The target is a xylose isomerase-like TIM barrel domain-containing protein.

Target sequence: MGVEVKTMKFGVQLYSLRELAAREGAEAVLRTVAQAGYDGVEFAGFYDKTPDEMDALLKKYNLEPVSAHIGADSILPQMPYIDKLKIGNIFIPWVAKETFDDPEKFSAFCSQAADLQDLLAKKGILFGYHNHAHEFEDGQDRLARLLTALPWMKSELDVFWATVAGLDPVEYMKKLGDRLAFVHIKEAAKDALAEPQPIVGEGVVDMRGVFEEMKRGGIEWAVLEVEKYPCGEAEYLCRSLENMKKLAK

Starting minibinder sequence: MIDPTKLSPAEFRNLIFGHRGELEYAEQYAWGNSLTSSPAYKESIAKVEAARRRLEEIKAQYFAANQ

This is the structural model for those sequences.
């Protein structure tokens, strides 16, 4: 059985452009992503747009609405966006450490997630989890515990959060294996506490290893996220895309 | 209750990244609710403010103790 070779696509997690949205609105965000040369977007909310308005903007700028970060309690209320935009990948971006660590709360979350999976799977939607660093505190791997409890759940691995948690992101990607669906490309400075994120590939995250493992695993989407900028947003997006295309070769 | 004035640099780093993750999620949650619900939006803003205050208080206490 042969593995299908896929050309890697590049997206932007729109949380990255929250300040641009506040200054210039949602259309400016989408225009900036498209003009920088990205293929699609991952949502973290839908601004002041209705589903129809957002669909029109995505078509205007030829951007794929590939994924969204939506908390478990918000998936049903946001179904009109999921349906209209035909978002195929939903990632829960946060489960509190206390919920992981309390067996009754964790069981309740898993039950809620299973009910949502039944709904999302009928729509052909991939359902997963996006990590931060707290999942790995106290010498634990709470992400692995979640994925064991929910065997259908996929991971969107954020390599910045894995790195600052003290993990080798490449070794962790190998550990995830077929559970890995998406990768958040979020760069880190040597002093990640004090400094903004360097351009992708110019920091301390092993981006060469990350992209090699993405290619080996057939991961189609590299999703950029920026929390703190070292330069203007458009410049960051353009320069990071140039470097990511080189890494993806 | 963790006392930031007594943390090692490594312990401080880990605590700060935990709180930065919580703040990032709170901001994403607030952003996702800005167009859909007024009560959920007010709650989400309070969460962002609380998370930001906790993060800034931890930093201030640690750095004042380690000048």
């Amino acid at each position: 059985m042969g593995v299908e070779v896929k050309t890697m696509k590049f997206g932007v997690q729109l949380y990255s452009l929250r300040e641009l949205a506040a200054r210039e609105g949602a259309e400016a965000v989408l225009r900036t992503v498209a003009q920088a040369g990205y293929d699609g977007v991952e949502f973290a909310g839908f601004y002041d747009k209705t589903p129809d308005e957002m669909d029109a903007l995505l078509k205007k700028y030829n951007l794929e609405p590939v994924s969204a970060h939506i908390g478990a309690d918000s998936i049903l209320p946001q179904m009109p966006y999921i349906d209209k935009l035909k978002i195929g990948n939903i990632f829960i971006p946060w489960v509190a450490k206390e919920t992981f660590d309390d067996p009754e709360k964790f069981s309740a979350f898993c039950s809620q997630a299973a009910d949502l999976q039944d709904l999302l799977a009928k729509k052909g939607i991939l359902f997963g989890y996006h990590n931060h660093a707290h999942e790995f505190e106290d010498g634990q791997d709470r992400l692995a515990r979640l994925l064991t409890a929910l065997p259908w759940m996929k991971s969107e691995l954020d390599v910045f959060w894995a790195t600052v948690a003290g993990l080798d992101p490449v070794e962790y990607m190998k550990k995830l294996g077929d559970r890995l669906a998406f990768v958040h490309i979020k760069e880190a400075a040597k002093d990640a506490l004090a400094e903004p994120q360097p351009i992708v590939g110019e920091g301390v995250v092993d981006m060469r290893g990350v992209f090699e493992e993405m290619k080996r695993g057939g991961i189609e989407w590299a999703v950029l996220e920026v929390e703190k900028y070292p330069c203007g947003e458009a410049e960051y997006l353009c320069r990071s895309l140039e470097n990511m295309k080189k890494l993806a070769k | 209750m963790i006392d930031p004035t007594k943390l090692s640099p490594a312990e401080f780093r880990n605590l700060i990244f935990g709180h930065r993750g919580e703040l990032e999620y709170a901001e994403q949650y607030a952003w996702g609710n800005s167009l859909t619900s007024s009560p959920a939006y007010k709650e989400s803003i309070a969460k962002v403010e609380a998370a930001r205050r906790r993060l800034e208080e931890i930093k201030a206490q640690y750095f004042a103790a380690n000048q």

Every structure and outcome here is a computer prediction, not a laboratory measurement.

The first mutant changes the binder's glycine 18 to serine, in its first helix, and the modelled interface is essentially unchanged. Gly18 only grazes the target's Trp94 and Glu137. Serine brings a hydroxyl near them and the neighbouring His134 but makes no firm contact, so the starting design remains the incumbent.

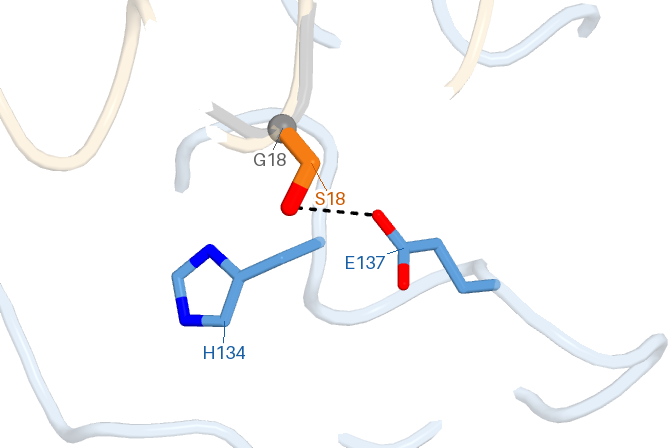
Glycine 18 to serine, with the old residue in gray, the new in orange and the target's His134 and Glu137 in blue. In every panel, a dashed line is a polar contact in that particular model; a bond that most other predictions lack is treated as absent in the text.

With phenylalanine 17 to leucine, the modelled interface deteriorates. The binder's aromatic ring rests on a nonpolar patch formed by the target's Trp161, Val164, Ala192 and Leu193. Leucine is also hydrophobic but falls short of Ala192, and the salt bridge from binder Glu24 to target Lys186 disappears. Either loss may contribute.

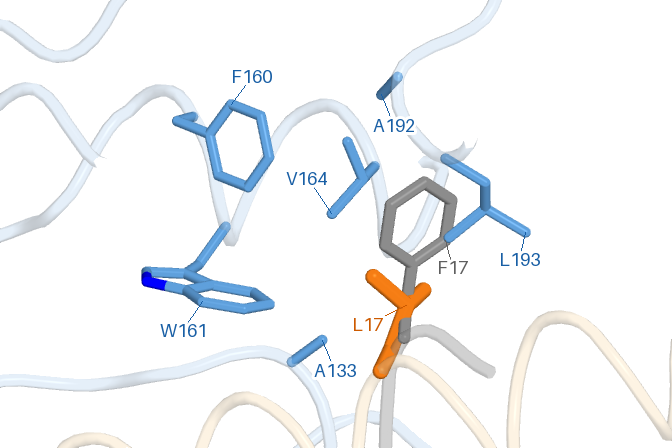
Phenylalanine 17 to leucine, among the target's Trp161, Val164, Ala192 and Leu193.

Mutating tyrosine 25 to glycine, two turns along the helix, also makes the modelled interface deteriorate. The tyrosine lies against the target's Pro93 and Trp94, whose rings are natural partners for an aromatic side chain. Glycine gives up that packing and may loosen the helix. A new hydrogen bond from binder Tyr29 to target Asp73 apparently cannot compensate.

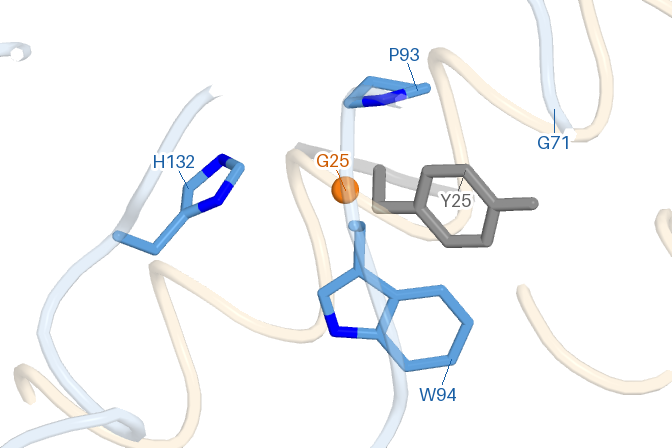
Tyrosine 25 to glycine, with the target's Gly71, Pro93, Trp94 and His132.

The next mutant takes phenylalanine 17 to glutamine, and the modelled interface deteriorates sharply. The binder can no longer be placed reliably, so there are no new contacts to read. A likely cause is the cost of burying a polar amide against the target's nonpolar patch.

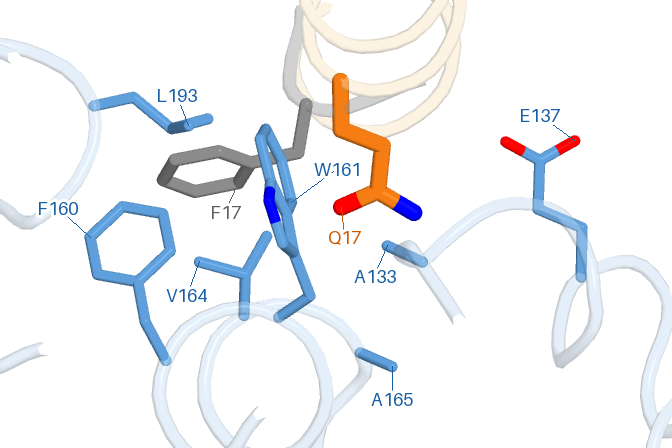
Glutamine replacing phenylalanine 17, near the target's Phe160, Trp161, Val164 and Leu193.

Phenylalanine 17 to asparagine likewise brings a severe deterioration, with no dependable bound arrangement. Both amides fare worse than leucine, which suggests that hydrophobic character matters more here than the ring itself. Phe17 stays.

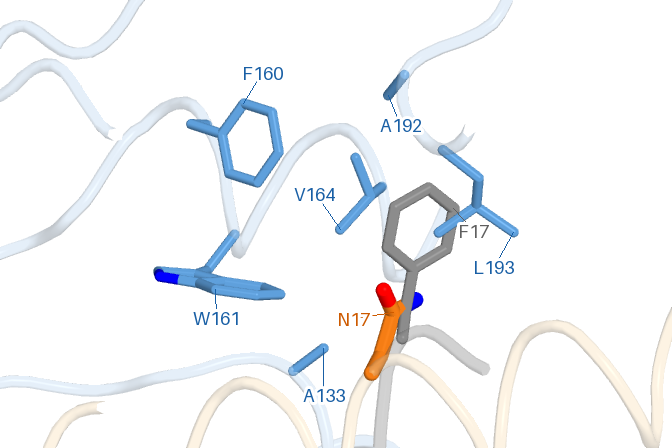
Asparagine replacing phenylalanine 17, near the target's Trp161, Val164, Ala192 and Leu193.

On changing glutamate 22 to isoleucine, the modelled interface deteriorates greatly. Glu22 leans on the target's Trp94 from the first helix, whereas the mutant has no trustworthy placement. A nonpolar side chain might seem a good partner for tryptophan, and the contacts do not explain the result.

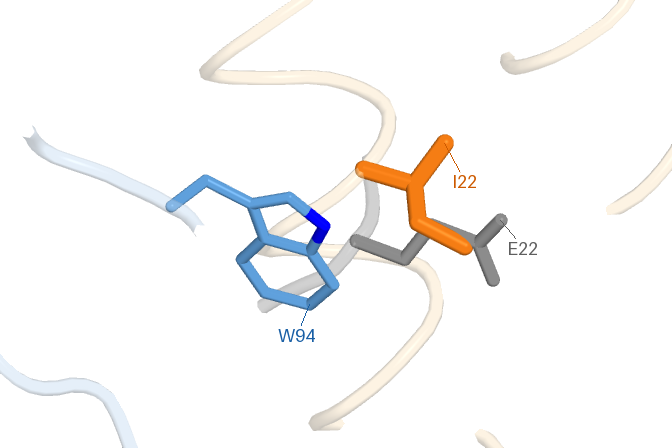
Glutamate 22 to isoleucine, beside the target's Trp94.

Glycine 21 to asparagine causes a steep deterioration of the modelled interface. Gly21 sits where the helix skims the target's Trp94, His132 and Trp161, and with asparagine the binder's position becomes uncertain. Glycine probably allows a close approach that the larger residue obstructs.

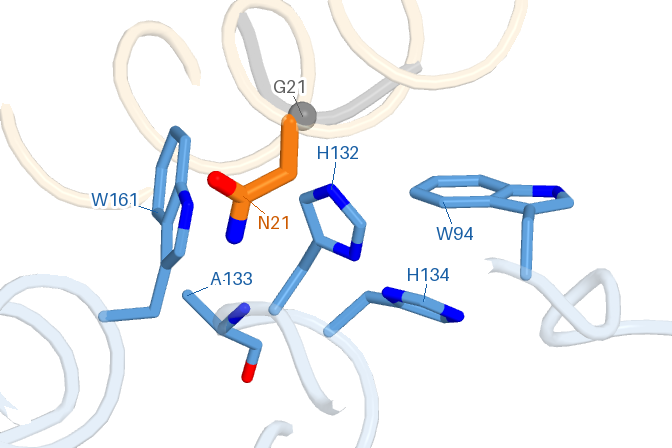
Glycine 21 to asparagine, with the mutant laid onto the incumbent's pose near the target's Trp94, His132 and Trp161.

When the mutation is asparagine 14 to glutamine, the modelled interface improves. Asn14, early in the first helix, hardly reaches the target's Glu137, while glutamine packs against it. The extra methylene seems to supply reach while preserving an amide suited to an acidic neighbour. Binder Trp31 also gains contact with target Ala22, and this mutant becomes the incumbent.

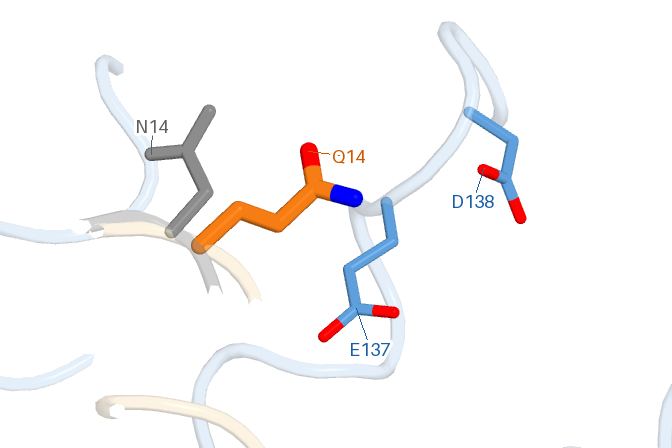
Asparagine 14 to glutamine, with the target's Glu137 and Asp138.

Leucine 35 to phenylalanine, in the loop after the first helix, leaves the modelled interface about level with the new incumbent. Leucine touches the target's Tyr47 and Asp48, but phenylalanine finds no lasting partner, and a backbone hydrogen bond between binder Gly32 and target Tyr47 is lost. These contacts appear dispensable. The mutation is not kept.

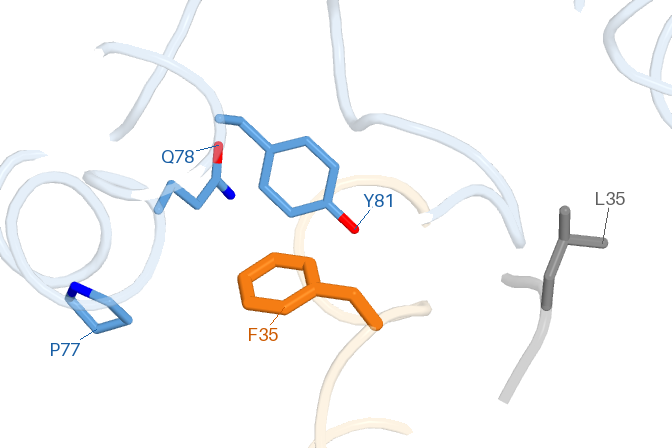
Leucine 35 to phenylalanine, with the old binder laid onto the new pose near the target's Pro77, Gln78 and Tyr81.

Taking glutamine 14 to methionine makes the modelled interface deteriorate. Packing against the target's Glu137 gives way to glancing contact with that residue and Val164. Since the shorter asparagine and the nonpolar methionine both trail glutamine, the position seems to reward length and polarity together.

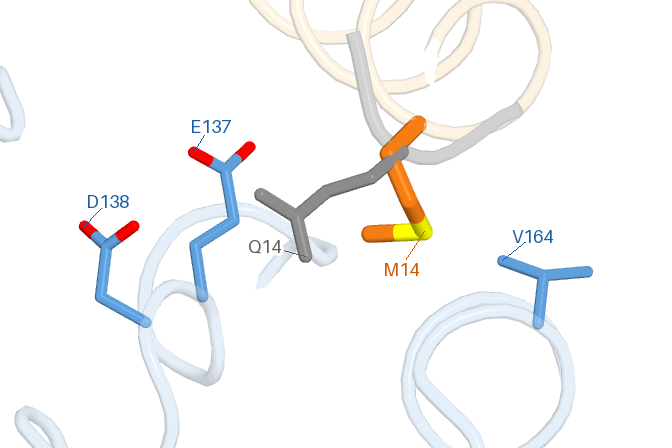
Glutamine 14 to methionine, with the target's Glu137, Asp138 and Val164.

In the binder's second helix, phenylalanine 63 to tyrosine makes no appreciable difference to the modelled interface. Neither ring holds a contact with the target, so the added hydroxyl has no evident partner there. The incumbent stands.

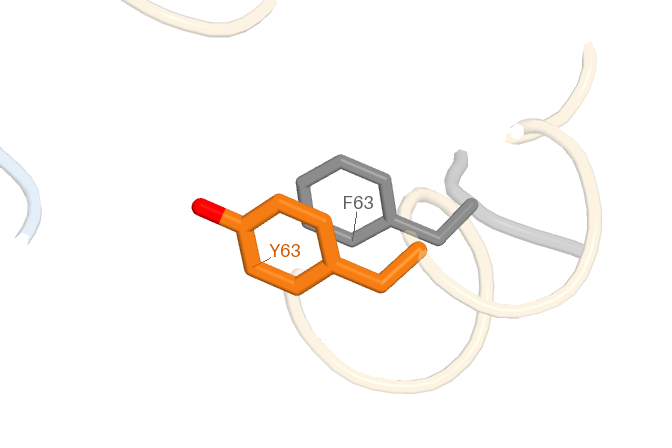
Phenylalanine 63 to tyrosine, with no target residue near enough to draw.

The modelled interface also holds steady with leucine 35 to glycine. Packing against the target's Tyr47 and Asp48 dwindles to a faint touch on Asp48. Leucine is retained, but because enlarging and removing its side chain are both tolerated, it probably contributes little.

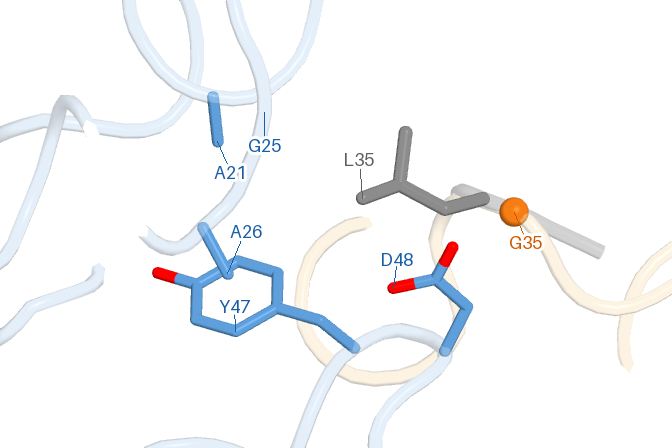
Leucine 35 to glycine, near the target's Ala21, Tyr47 and Asp48.

A double mutant combines glycine 18 to serine with serine 34 to tyrosine, and the modelled interface improves. Ser18 now hydrogen-bonds to the target's Glu137, which glycine only grazed. In the loop, Tyr34 brushes target Asp48, where serine had no regular partner. Hydrogen bonds also appear from the binder's Gly32 backbone, Asn33 and Thr36 backbone to the target's Gln78, Ser74 and Asp48, respectively, although the one from binder Gln28 to target His69 is lost. Ser18 alone was neutral in the starting design and Tyr34 is untested alone, so neither can take sole credit. Both pass into the new incumbent.

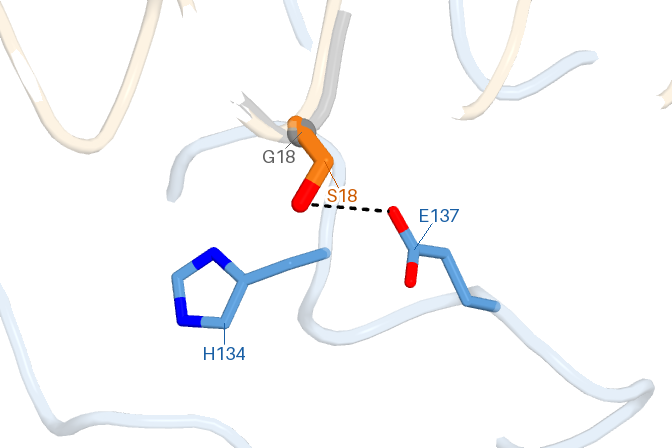
Glycine 18 to serine in the double mutant, with the target's His134 and Glu137.

Tryptophan 31 to methionine, near the end of the first helix, improves the modelled interface further. In the incumbent, the indole lies against the target's Tyr15 and Arg18. Methionine instead contacts Tyr15 and Tyr47, and binder Glu27 gains a salt bridge with target Arg18. The slimmer, flexible side chain may suit the two tyrosines while freeing the arginine to pair. Met31 is carried forward.

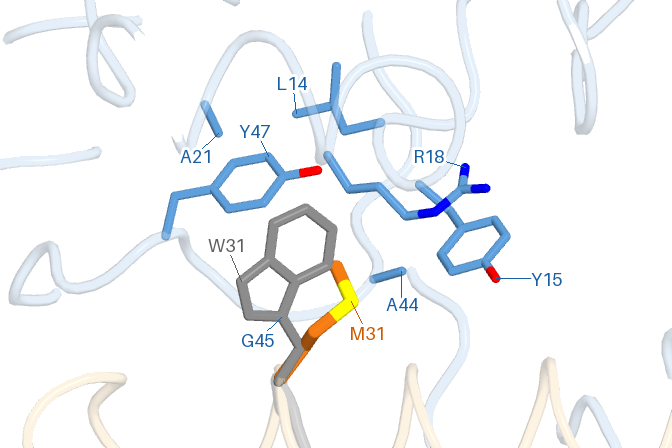
Tryptophan 31 to methionine, among the target's Tyr15, Arg18 and Tyr47.

Phenylalanine 17 to leucine returns on this incumbent, and the modelled interface is little changed. Leucine again keeps the target's Trp161, Val164 and Leu193 and misses Ala192, but this time nothing is lost elsewhere. The contacts acquired in the meantime may make a smaller hydrophobic residue easier to tolerate. Phe17 remains.

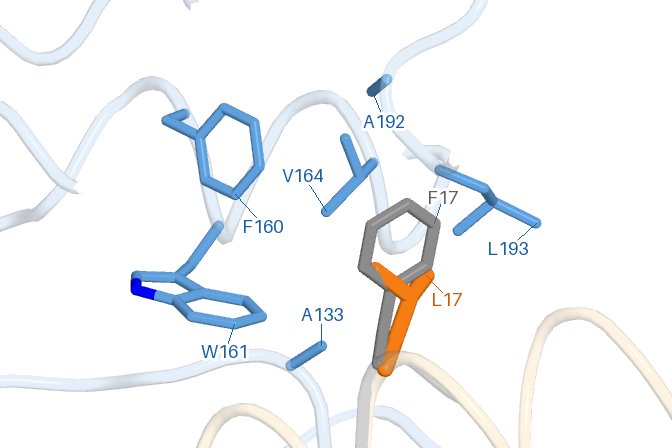
Leucine in place of phenylalanine 17, with the target's Trp161, Val164, Ala192 and Leu193.

Pairing phenylalanine 12 to valine with isoleucine 16 to tryptophan makes the modelled interface deteriorate severely. Both original residues, a helical turn apart, press on the target's Leu193. Trp16 preserves that contact, but Val12 does not. The distant hydrogen bonds to target Gln78 and Ser74 also vanish, hinting that the helix shifts. The effects of the two mutations cannot be separated, and neither is kept.

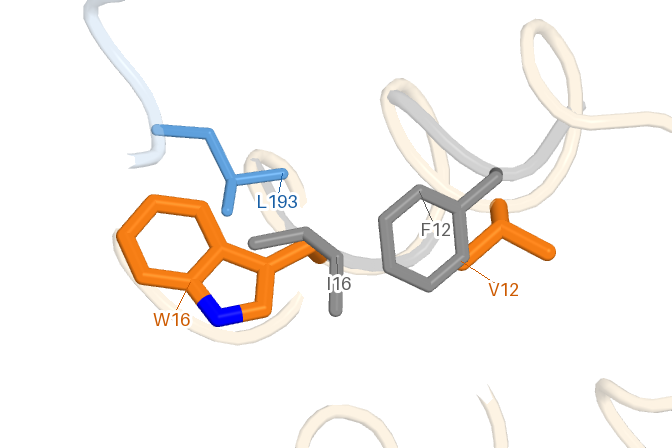
Phenylalanine 12 to valine and isoleucine 16 to tryptophan, beside the target's Leu193.

With methionine 31 to aspartate, the modelled interface stays much as it is. Packing against the target's Tyr15 and Tyr47 is exchanged for a salt bridge with its Arg18, against which binder Glu27 now also packs. Charge pairing seems to offset the lost nonpolar contact, and the incumbent keeps methionine.

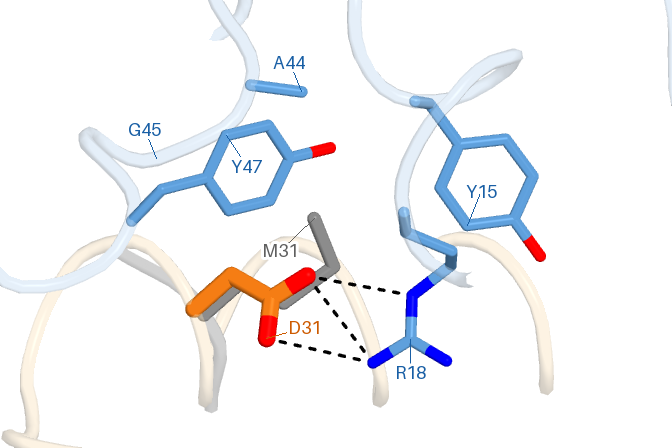
Methionine 31 to aspartate, with the target's Tyr15, Arg18 and Tyr47.

The best design overall carries asparagine 14 to glutamine, glycine 18 to serine, tryptophan 31 to methionine and serine 34 to tyrosine. Its modelled interface is greatly improved over the start and is predicted with confidence.

Final sequence: MIDPTKLSPAEFRQLIFSHRGELEYAEQYAMGNYLTSSPAYKESIAKVEAARRRLEEIKAQYFAANQ

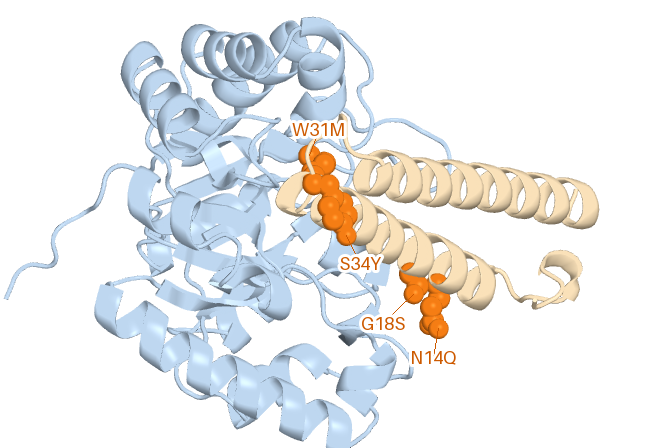
The final complex, with the target pale blue, the binder pale orange and side chains that differ from the start as orange spheres.

Against this target, the predictions favor a binder helix with nonpolar anchors and polar contacts along its length. Position 17 calls for a sizeable hydrophobic side chain against the target's Trp161, Val164, Ala192 and Leu193, with phenylalanine more dependable than leucine. The binder's Phe12 and Ile16 cover target Leu193, and its aromatic Tyr25 meets target Pro93 and Trp94. Between these anchors, Gly21 and Glu22 are best preserved, although each was tested with only one replacement.

Facing the target's Glu137, the predictions prefer a long, polar glutamine at binder position 14. Ser18 and Tyr34 are favored as a pair, accompanied by new hydrogen bonds around the end of the helix. Position 31 does better with methionine than tryptophan, and accepts an aspartate that pairs with target Arg18. Binder positions 35 and 63 are indifferent to the replacements tried.

The modelled interface suffers from polar amides at binder position 17, asparagine at 21, isoleucine at 22, glycine at 25, methionine at 14, and valine at 12 combined with tryptophan at 16, so these are the choices to avoid.